# Minibinder variants against Repressor LexA

The target is Repressor LexA, with the sequence: MSRRQQQILEFIRESVQSRGFPPSIREIGEAVGLSSSSTVHSHLRSLETKGYLRRNPSKPRSIELLDGPKGSRVRMVELPVGDPQLSEGPRKTISLPLELVGGNESFLFPVKENYRQESIVPGDLVIVNRTQSISEGDMVLAREGDAVTLRRYDNGKTVSHGQPDDRILGRVVGVIRRLPNC

The starting minibinder has the sequence: SEESRREMYKLIPEIIEIAEEVQRLARNVKNDEEKDDILLKVDEAFGKIDKIEEINRRRIRNGEEGLPAKDLRLLYDIKFDLHLIFNRLLA

Here is the predicted structure of the unmutated complex.
Amino acid sequence: MSRRQQQILEFIRESVQSRGFPPSIREIGEAVGLSSSSTVHSHLRSLETKGYLRRNPSKPRSIELLDGPKGSRVRMVELPVGDPQLSEGPRKTISLPLELVGGNESFLFPVKENYRQESIVPGDLVIVNRTQSISEGDMVLAREGDAVTLRRYDNGKTVSHGQPDDRILGRVVGVIRRLPNC
Amino acid sequence: SEESRREMYKLIPEIIEIAEEVQRLARNVKNDEEKDDILLKVDEAFGKIDKIEEINRRRIRNGEEGLPAKDLRLLYDIKFDLHLIFNRLLA
């Protein structure tokens, strides 16, 4: 647990003890010297995943301290579900065991198109790792202009067509498919 | 106003510089002190992005021209990349 996270937990504890209710996101940021609410939210999400607190993000002042992650043996990772275009809805994360995702910088991307050769269909979540090296033939997630697509890496062809916004977003290392309820 | 427009365009290069520094430092993090330093740099970049987003919303609300789509996409990409680094360092 980071020094900043220790400071956050202590401030929450002090606020509950002295006032009878937990602090707001803004109060936390001011108390620990963080300038962005996004940073405070990210710390709180990490602490929640680790078992130090619980909260309802739709309610103000809903933070509840817990006794910590005693006995936790499975290392969990929060993977954001990302659309690389602008996010207008609630950003969600999925907590997965570290061993399933490799423990590197990874995110989940919801597939919107068919990729028949790879047996990937709309509704699948692909696991995208940003730190693994990419070799010829690897499946990658690429942004080409305004479009984000899955494609095979070809040393001379996968890298942009000279567009300034084109980039490889990461190597696809897995697929998650949740079957629909019937 | 022209002052709010100038402020947004002053912040963009600062955000880019911080993001590039964070990415370089995060490649070889050795200890918790380095992690905390990097996370504070991410917080600084997020604070500057928050400021641009607020100025942009206020300008649009007042009938002024907002940031071009290209600049908005750049800020989103930076925010997304920094968020991934932040989560990895806290894992």

All complexes described here are computed models, and the binding outcomes drawn from them are predicted rather than measured.

## Trial 1: Y76V

Y76V, in binder helix 3, ranks about level with the start, which remains the working design. Tyr76 only grazes target Pro84 and Ser87, and valine makes no lasting contact. The ring appears to contribute little at this stage.

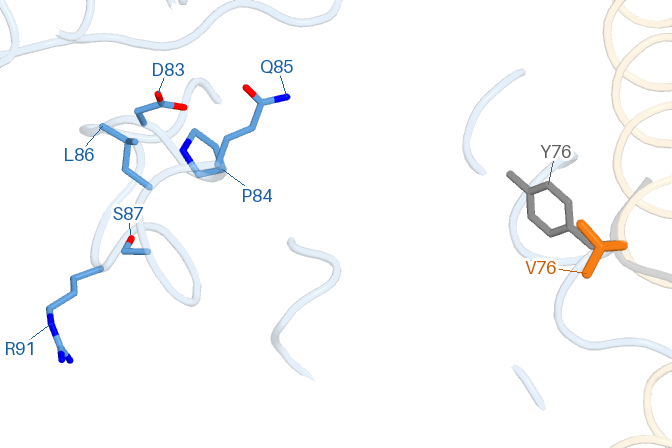
Y76V, with the old side chain in gray, the new one in orange and target residues, including Pro84, Gln85 and Ser87, in blue. Only one of the repeated predictions is pictured each time, with dashes for its possible hydrogen bonds; the text counts only contacts that most of the models share.

## Trial 2: A91W

A91W, at the binder's C-terminus, is expected to hurt and is dropped. Ala91 lies lightly against target Arg75, whereas the tryptophan variant cannot be placed reliably on the target. The indole may be too bulky here, though no modelled contact confirms this.

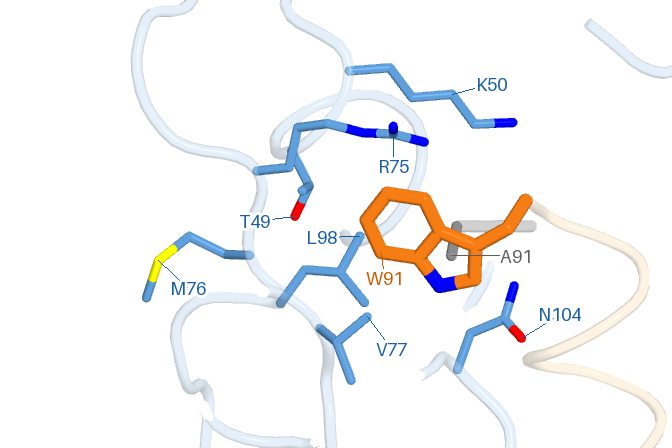
A91W beside target Lys50, Arg75, Met76 and Val77.

## Trial 3: F46N

With F46N in helix 2, the ranking hardly moves, and the working design keeps Phe46. The ring brushes target Ser36, Ser38 and Thr39, while asparagine forms a hydrogen bond to Thr39. Elsewhere, binder Leu90 loses its packing against target His43, so gain and loss may cancel.

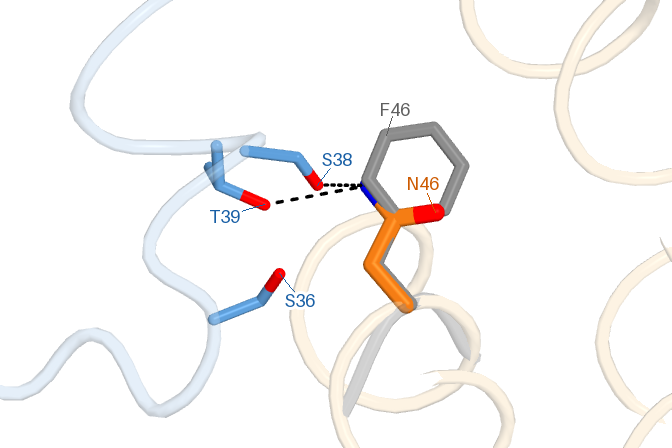
F46N with target Ser36, Ser38 and Thr39.

## Trial 4: L40I and L84I

Combining L40I in helix 2 with L84I in helix 3 gives a design that ranks lower, and neither mutation is kept. Leu40 has only marginal contact with target Arg4 and Leu34, but Leu84 rests against target Pro80, Phe107 and Arg130. The variant has no dependable binding mode. Isoleucine branches closer to the backbone and could spoil the fit at position 84, but the two effects cannot be separated.

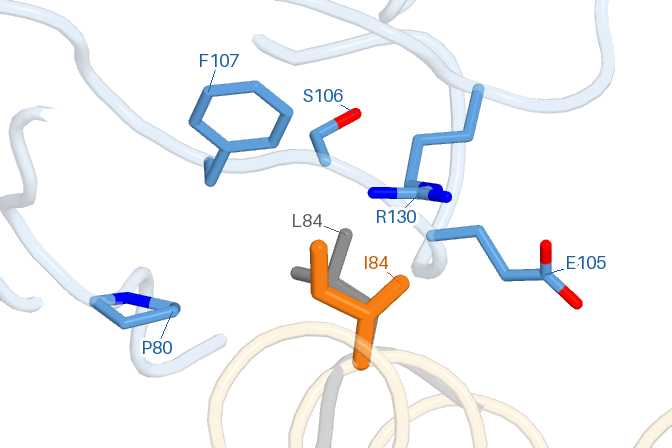
L84I among target Pro80, Glu105, Phe107 and Arg130.

## Trial 5: D43Q

D43Q, in helix 2, ranks far lower and is discarded. Asp43 fits against target Leu34, Ser35 and Thr39, hydrogen bonding to the backbone of Ser35 and Ser36 and to the side chains of Ser35 and Thr39. Its own backbone also bonds to Ser35. With glutamine, the binder's placement becomes uncertain. A short carboxylate probably suits this cluster of hydrogen bond donors in a way that a longer, neutral amide does not.

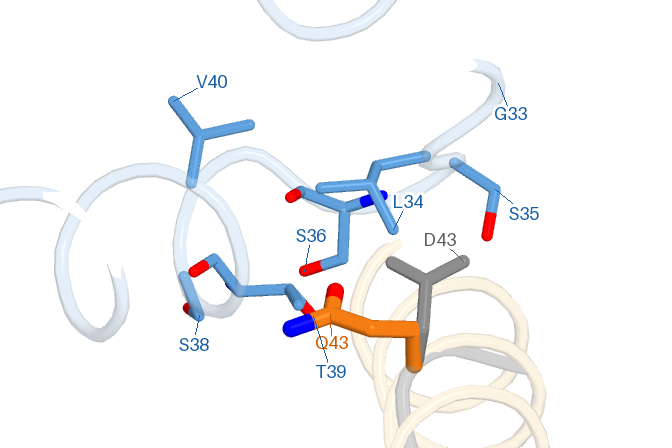
D43Q, overlaid on the earlier design's pose, with target Leu34, Ser35, Ser36 and Thr39.

## Trial 6: F86D

The helix 3 mutation F86D is expected to hurt, so Phe86 stays. Its ring covers Thr39, Ser42 and His43 on a target helix, and the aspartate variant yields no convincing complex. Aspartate may be too short to engage this patch, or its charge too costly to shield from water.

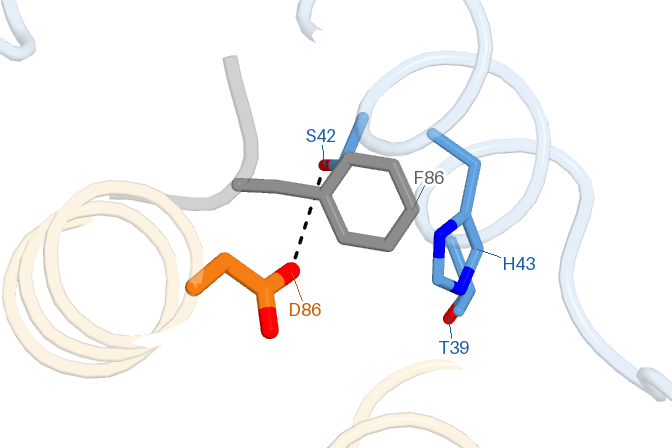
F86D facing target Thr39, Ser42 and His43.

## Trial 7: F80W

F80W, in helix 3, is expected to make little difference and is not adopted. Phe80 lies against target Gly82, Arg91 and Phe107. Tryptophan retains Gly82 and Phe107 but exchanges Arg91 for Pro84, Gly89 and Pro90. This largely loop-lined surface seems to accommodate a bigger ring without rewarding it.

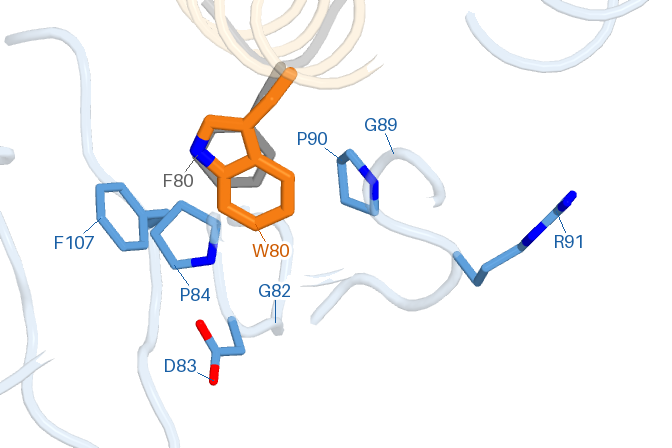
F80W with target Gly82, Pro84, Pro90, Arg91 and Phe107.

## Trial 8: I18L and L40D

Together, I18L in helix 1 and L40D in helix 2 rank far higher, and both enter the working design. Position 18 has no persistent target contact with either side chain. Where Leu40 merely skims target Arg4 and Leu34, Asp40 forms salt bridges with Arg3 and Arg4. Binder Asp36 and Asp37 also gain salt bridges to Arg3, and Asp36 packs against it, although the backbone of binder Asp43 loses its hydrogen bond to target Ser35.

Charge complementarity with the target's basic N-terminal segment is the likeliest explanation. An indirect contribution from Leu18 cannot be excluded, because neither mutation is tested alone.

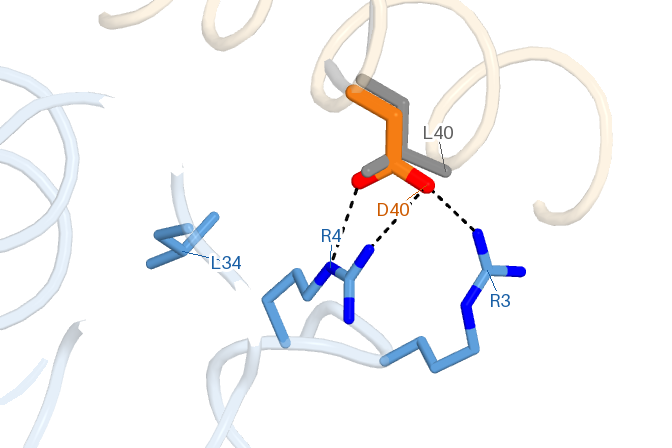
L40D with target Arg3, Arg4 and Leu34.

## Trial 9: R88K

R88K, in helix 3, ranks about the same as the working design, which retains Arg88. Arginine packs against target Glu105 and forms a salt bridge with it. Lysine preserves the charge but finds no stable partner, and the binder shifts on the target. The unchanged rank suggests that this salt bridge is dispensable.

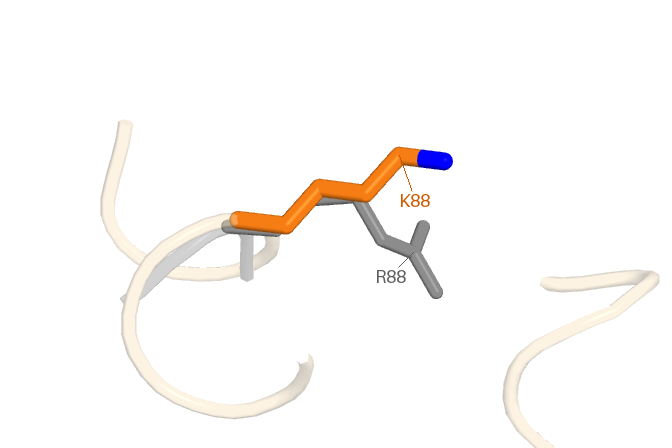
R88K, with the old binder overlaid on the new pose and no target residue near enough to draw.

## Trial 10: D36Y

In helix 2, D36Y is expected to hurt greatly and is rejected. Asp36 packs against target Arg3, pairs with its charge and hydrogen bonds to its backbone. The tyrosine variant has no well-defined position on the target. A large neutral ring would forfeit the salt bridge and may also block the close approach to the backbone.

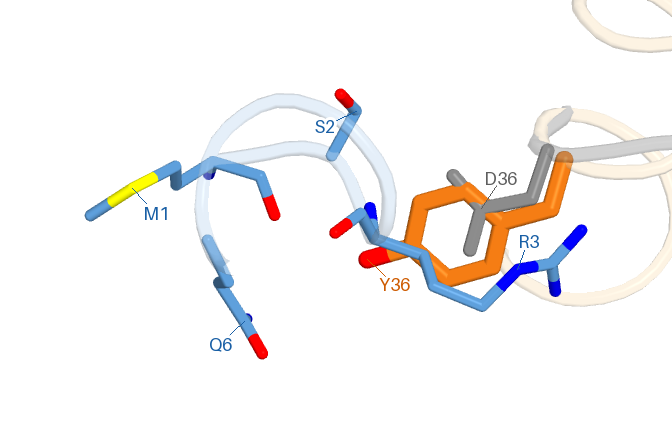
D36Y, superimposed on the earlier design's pose, with target Met1, Ser2, Arg3 and Gln6.

## Trial 11: D36E and F80H

The pairing of D36E in helix 2 and F80H in helix 3 ranks lower and is set aside. Glu36 keeps the packing and backbone hydrogen bond with target Arg3 and also reaches Ser2, but both it and binder Asp37 lack the earlier salt bridges to Arg3. His80 does not maintain the contacts of Phe80 with target Pro84 and Phe107, and the binder moves. Either the longer acid or the smaller, more polar ring could be responsible.

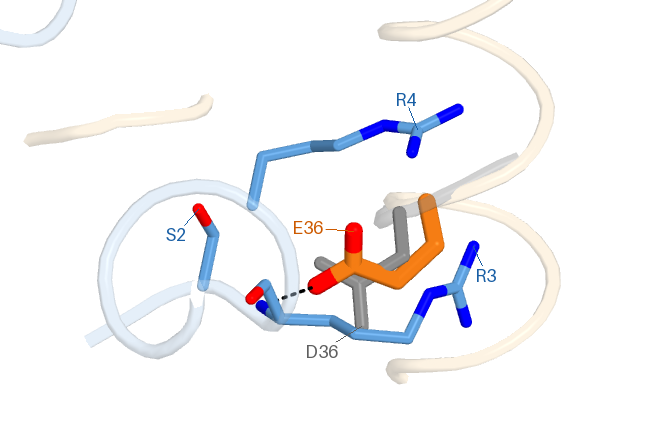
D36E beside target Ser2, Arg3 and Arg4.

## Trial 12: F46L

F46L, in helix 2, is expected to help and joins the working design. In the preceding complex, Phe46 presses against target Ser38 and Thr39, whereas Leu46 only brushes these and Ser36. The gains appear on binder helix 3: Asp77 forms a salt bridge with target Arg130, Phe80 meets target Pro80, and His83 hydrogen bonds to target Ser38. A smaller side chain that is still nonpolar may let that helix settle more favorably. Size alone seems insufficient, since asparagine brings no benefit in the starting design.

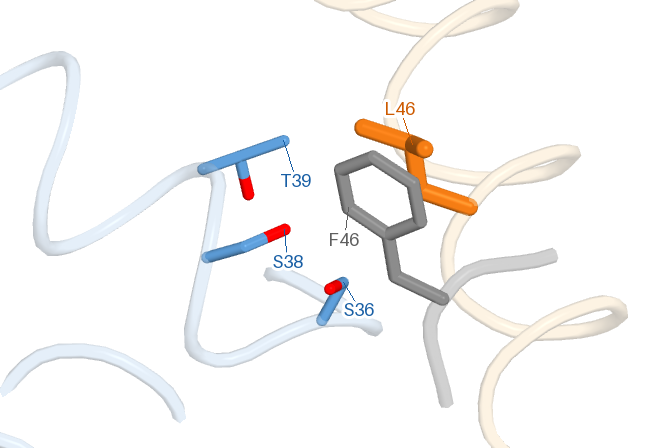
F46L next to target Ser36, Ser38 and Thr39.

## Trial 13: L39F and L46Q

A variant carrying L39F and L46Q, both in helix 2, ranks far lower, and both leucines remain. Leu39 just reaches target Ser2, and Leu46 sits loosely by target Ser36, Ser38 and Thr39. No reliable complex emerges for the variant, and such light contacts do not explain so large a drop. Added bulk at position 39 or polarity at position 46 might disturb the binder's own packing.

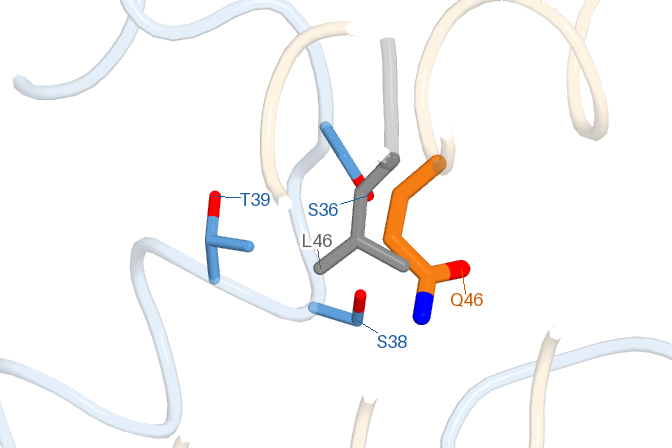
L46Q with target Ser36, Ser38 and Thr39.

## Trial 14: D36E and L90T

D36E in helix 2, combined with L90T in helix 3, is expected to hurt severely, and neither is carried forward. Glu36 again contacts target Ser2 and Arg3 without the salt bridge. Thr90 preserves the hydrogen bond from its backbone to target Lys50 but loses the packing of Leu90 against target His43 and Ser46. Binder Phe86 also loses its packing on target Thr39. Threonine may be too small to cover this helix face, though its effect is not separable from that of Glu36.

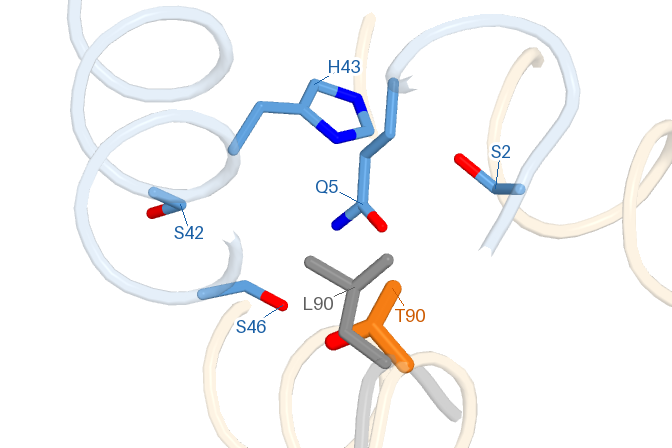
L90T with target Ser42, His43 and Ser46.

## Trial 15: F86Q

F86Q, in helix 3, leaves the rank essentially unchanged and is not retained. In place of the ring's packing on target Thr39, Ser42 and His43, glutamine hydrogen bonds to Thr39 and Ser42 and lies against Ser42. Binder Leu90 adds packing with Ser42 and a backbone hydrogen bond to target Ser46. Polar contacts can apparently replace the ring, which suggests that aspartate fares worse here because of its charge or short reach.

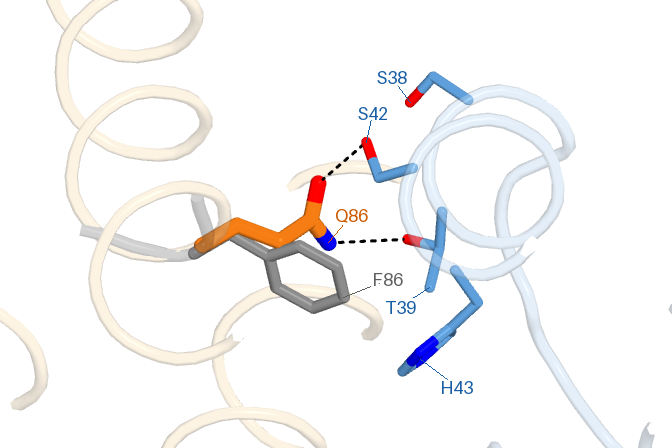
F86Q alongside target Ser38, Thr39, Ser42 and His43.

## The design with I18L, L40D and F46L

The best design overall carries I18L, L40D and F46L. It ranks far higher than the start, and its interface is predicted with confidence.

Its sequence is: SEESRREMYKLIPEIIELAEEVQRLARNVKNDEEKDDILDKVDEALGKIDKIEEINRRRIRNGEEGLPAKDLRLLYDIKFDLHLIFNRLLA

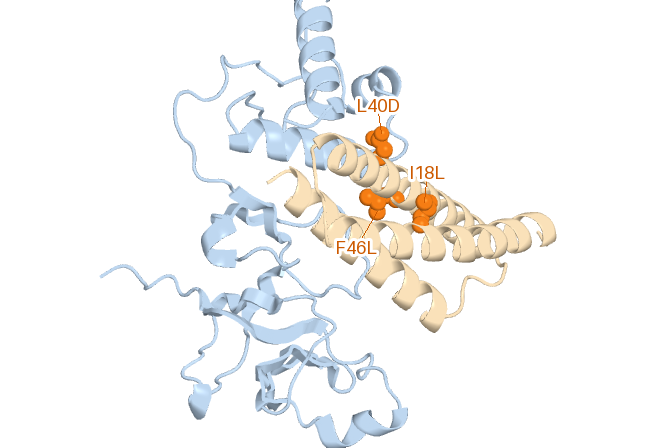
The whole final complex, with the target in pale blue, the binder in pale orange and the side chains changed by I18L, L40D and F46L as orange spheres.

## What LexA wants from a binder

On binder helix 2, the predictions favor short acidic side chains. Asp36 and Asp40 meet the target's Arg3 and Arg4 patch, while Asp43 hydrogen bonds to target Ser35, Ser36 and Thr39, supported by the untested Asp50 at Ser36. Leucine is the preferred residue among those tried at position 46.

On helix 3, they favor substantial packing side chains: phenylalanine or tryptophan at position 80 and leucine at 84 against the surface around target Phe107, and leucine at 90 against target His43 and Ser46. Binder Asp77 and Asp81, neither of them varied, pair with target Arg130. Position 86 accepts phenylalanine or glutamine, and positions 76 and 88 tolerate valine and lysine, respectively.

The clearest mutations to avoid are D36Y and D43Q, followed by F86D and A91W. The predictions also disfavor designs containing D36E, L39F, L40I, L46Q, F80H, L84I or L90T, although each of these is assessed only as part of a pair.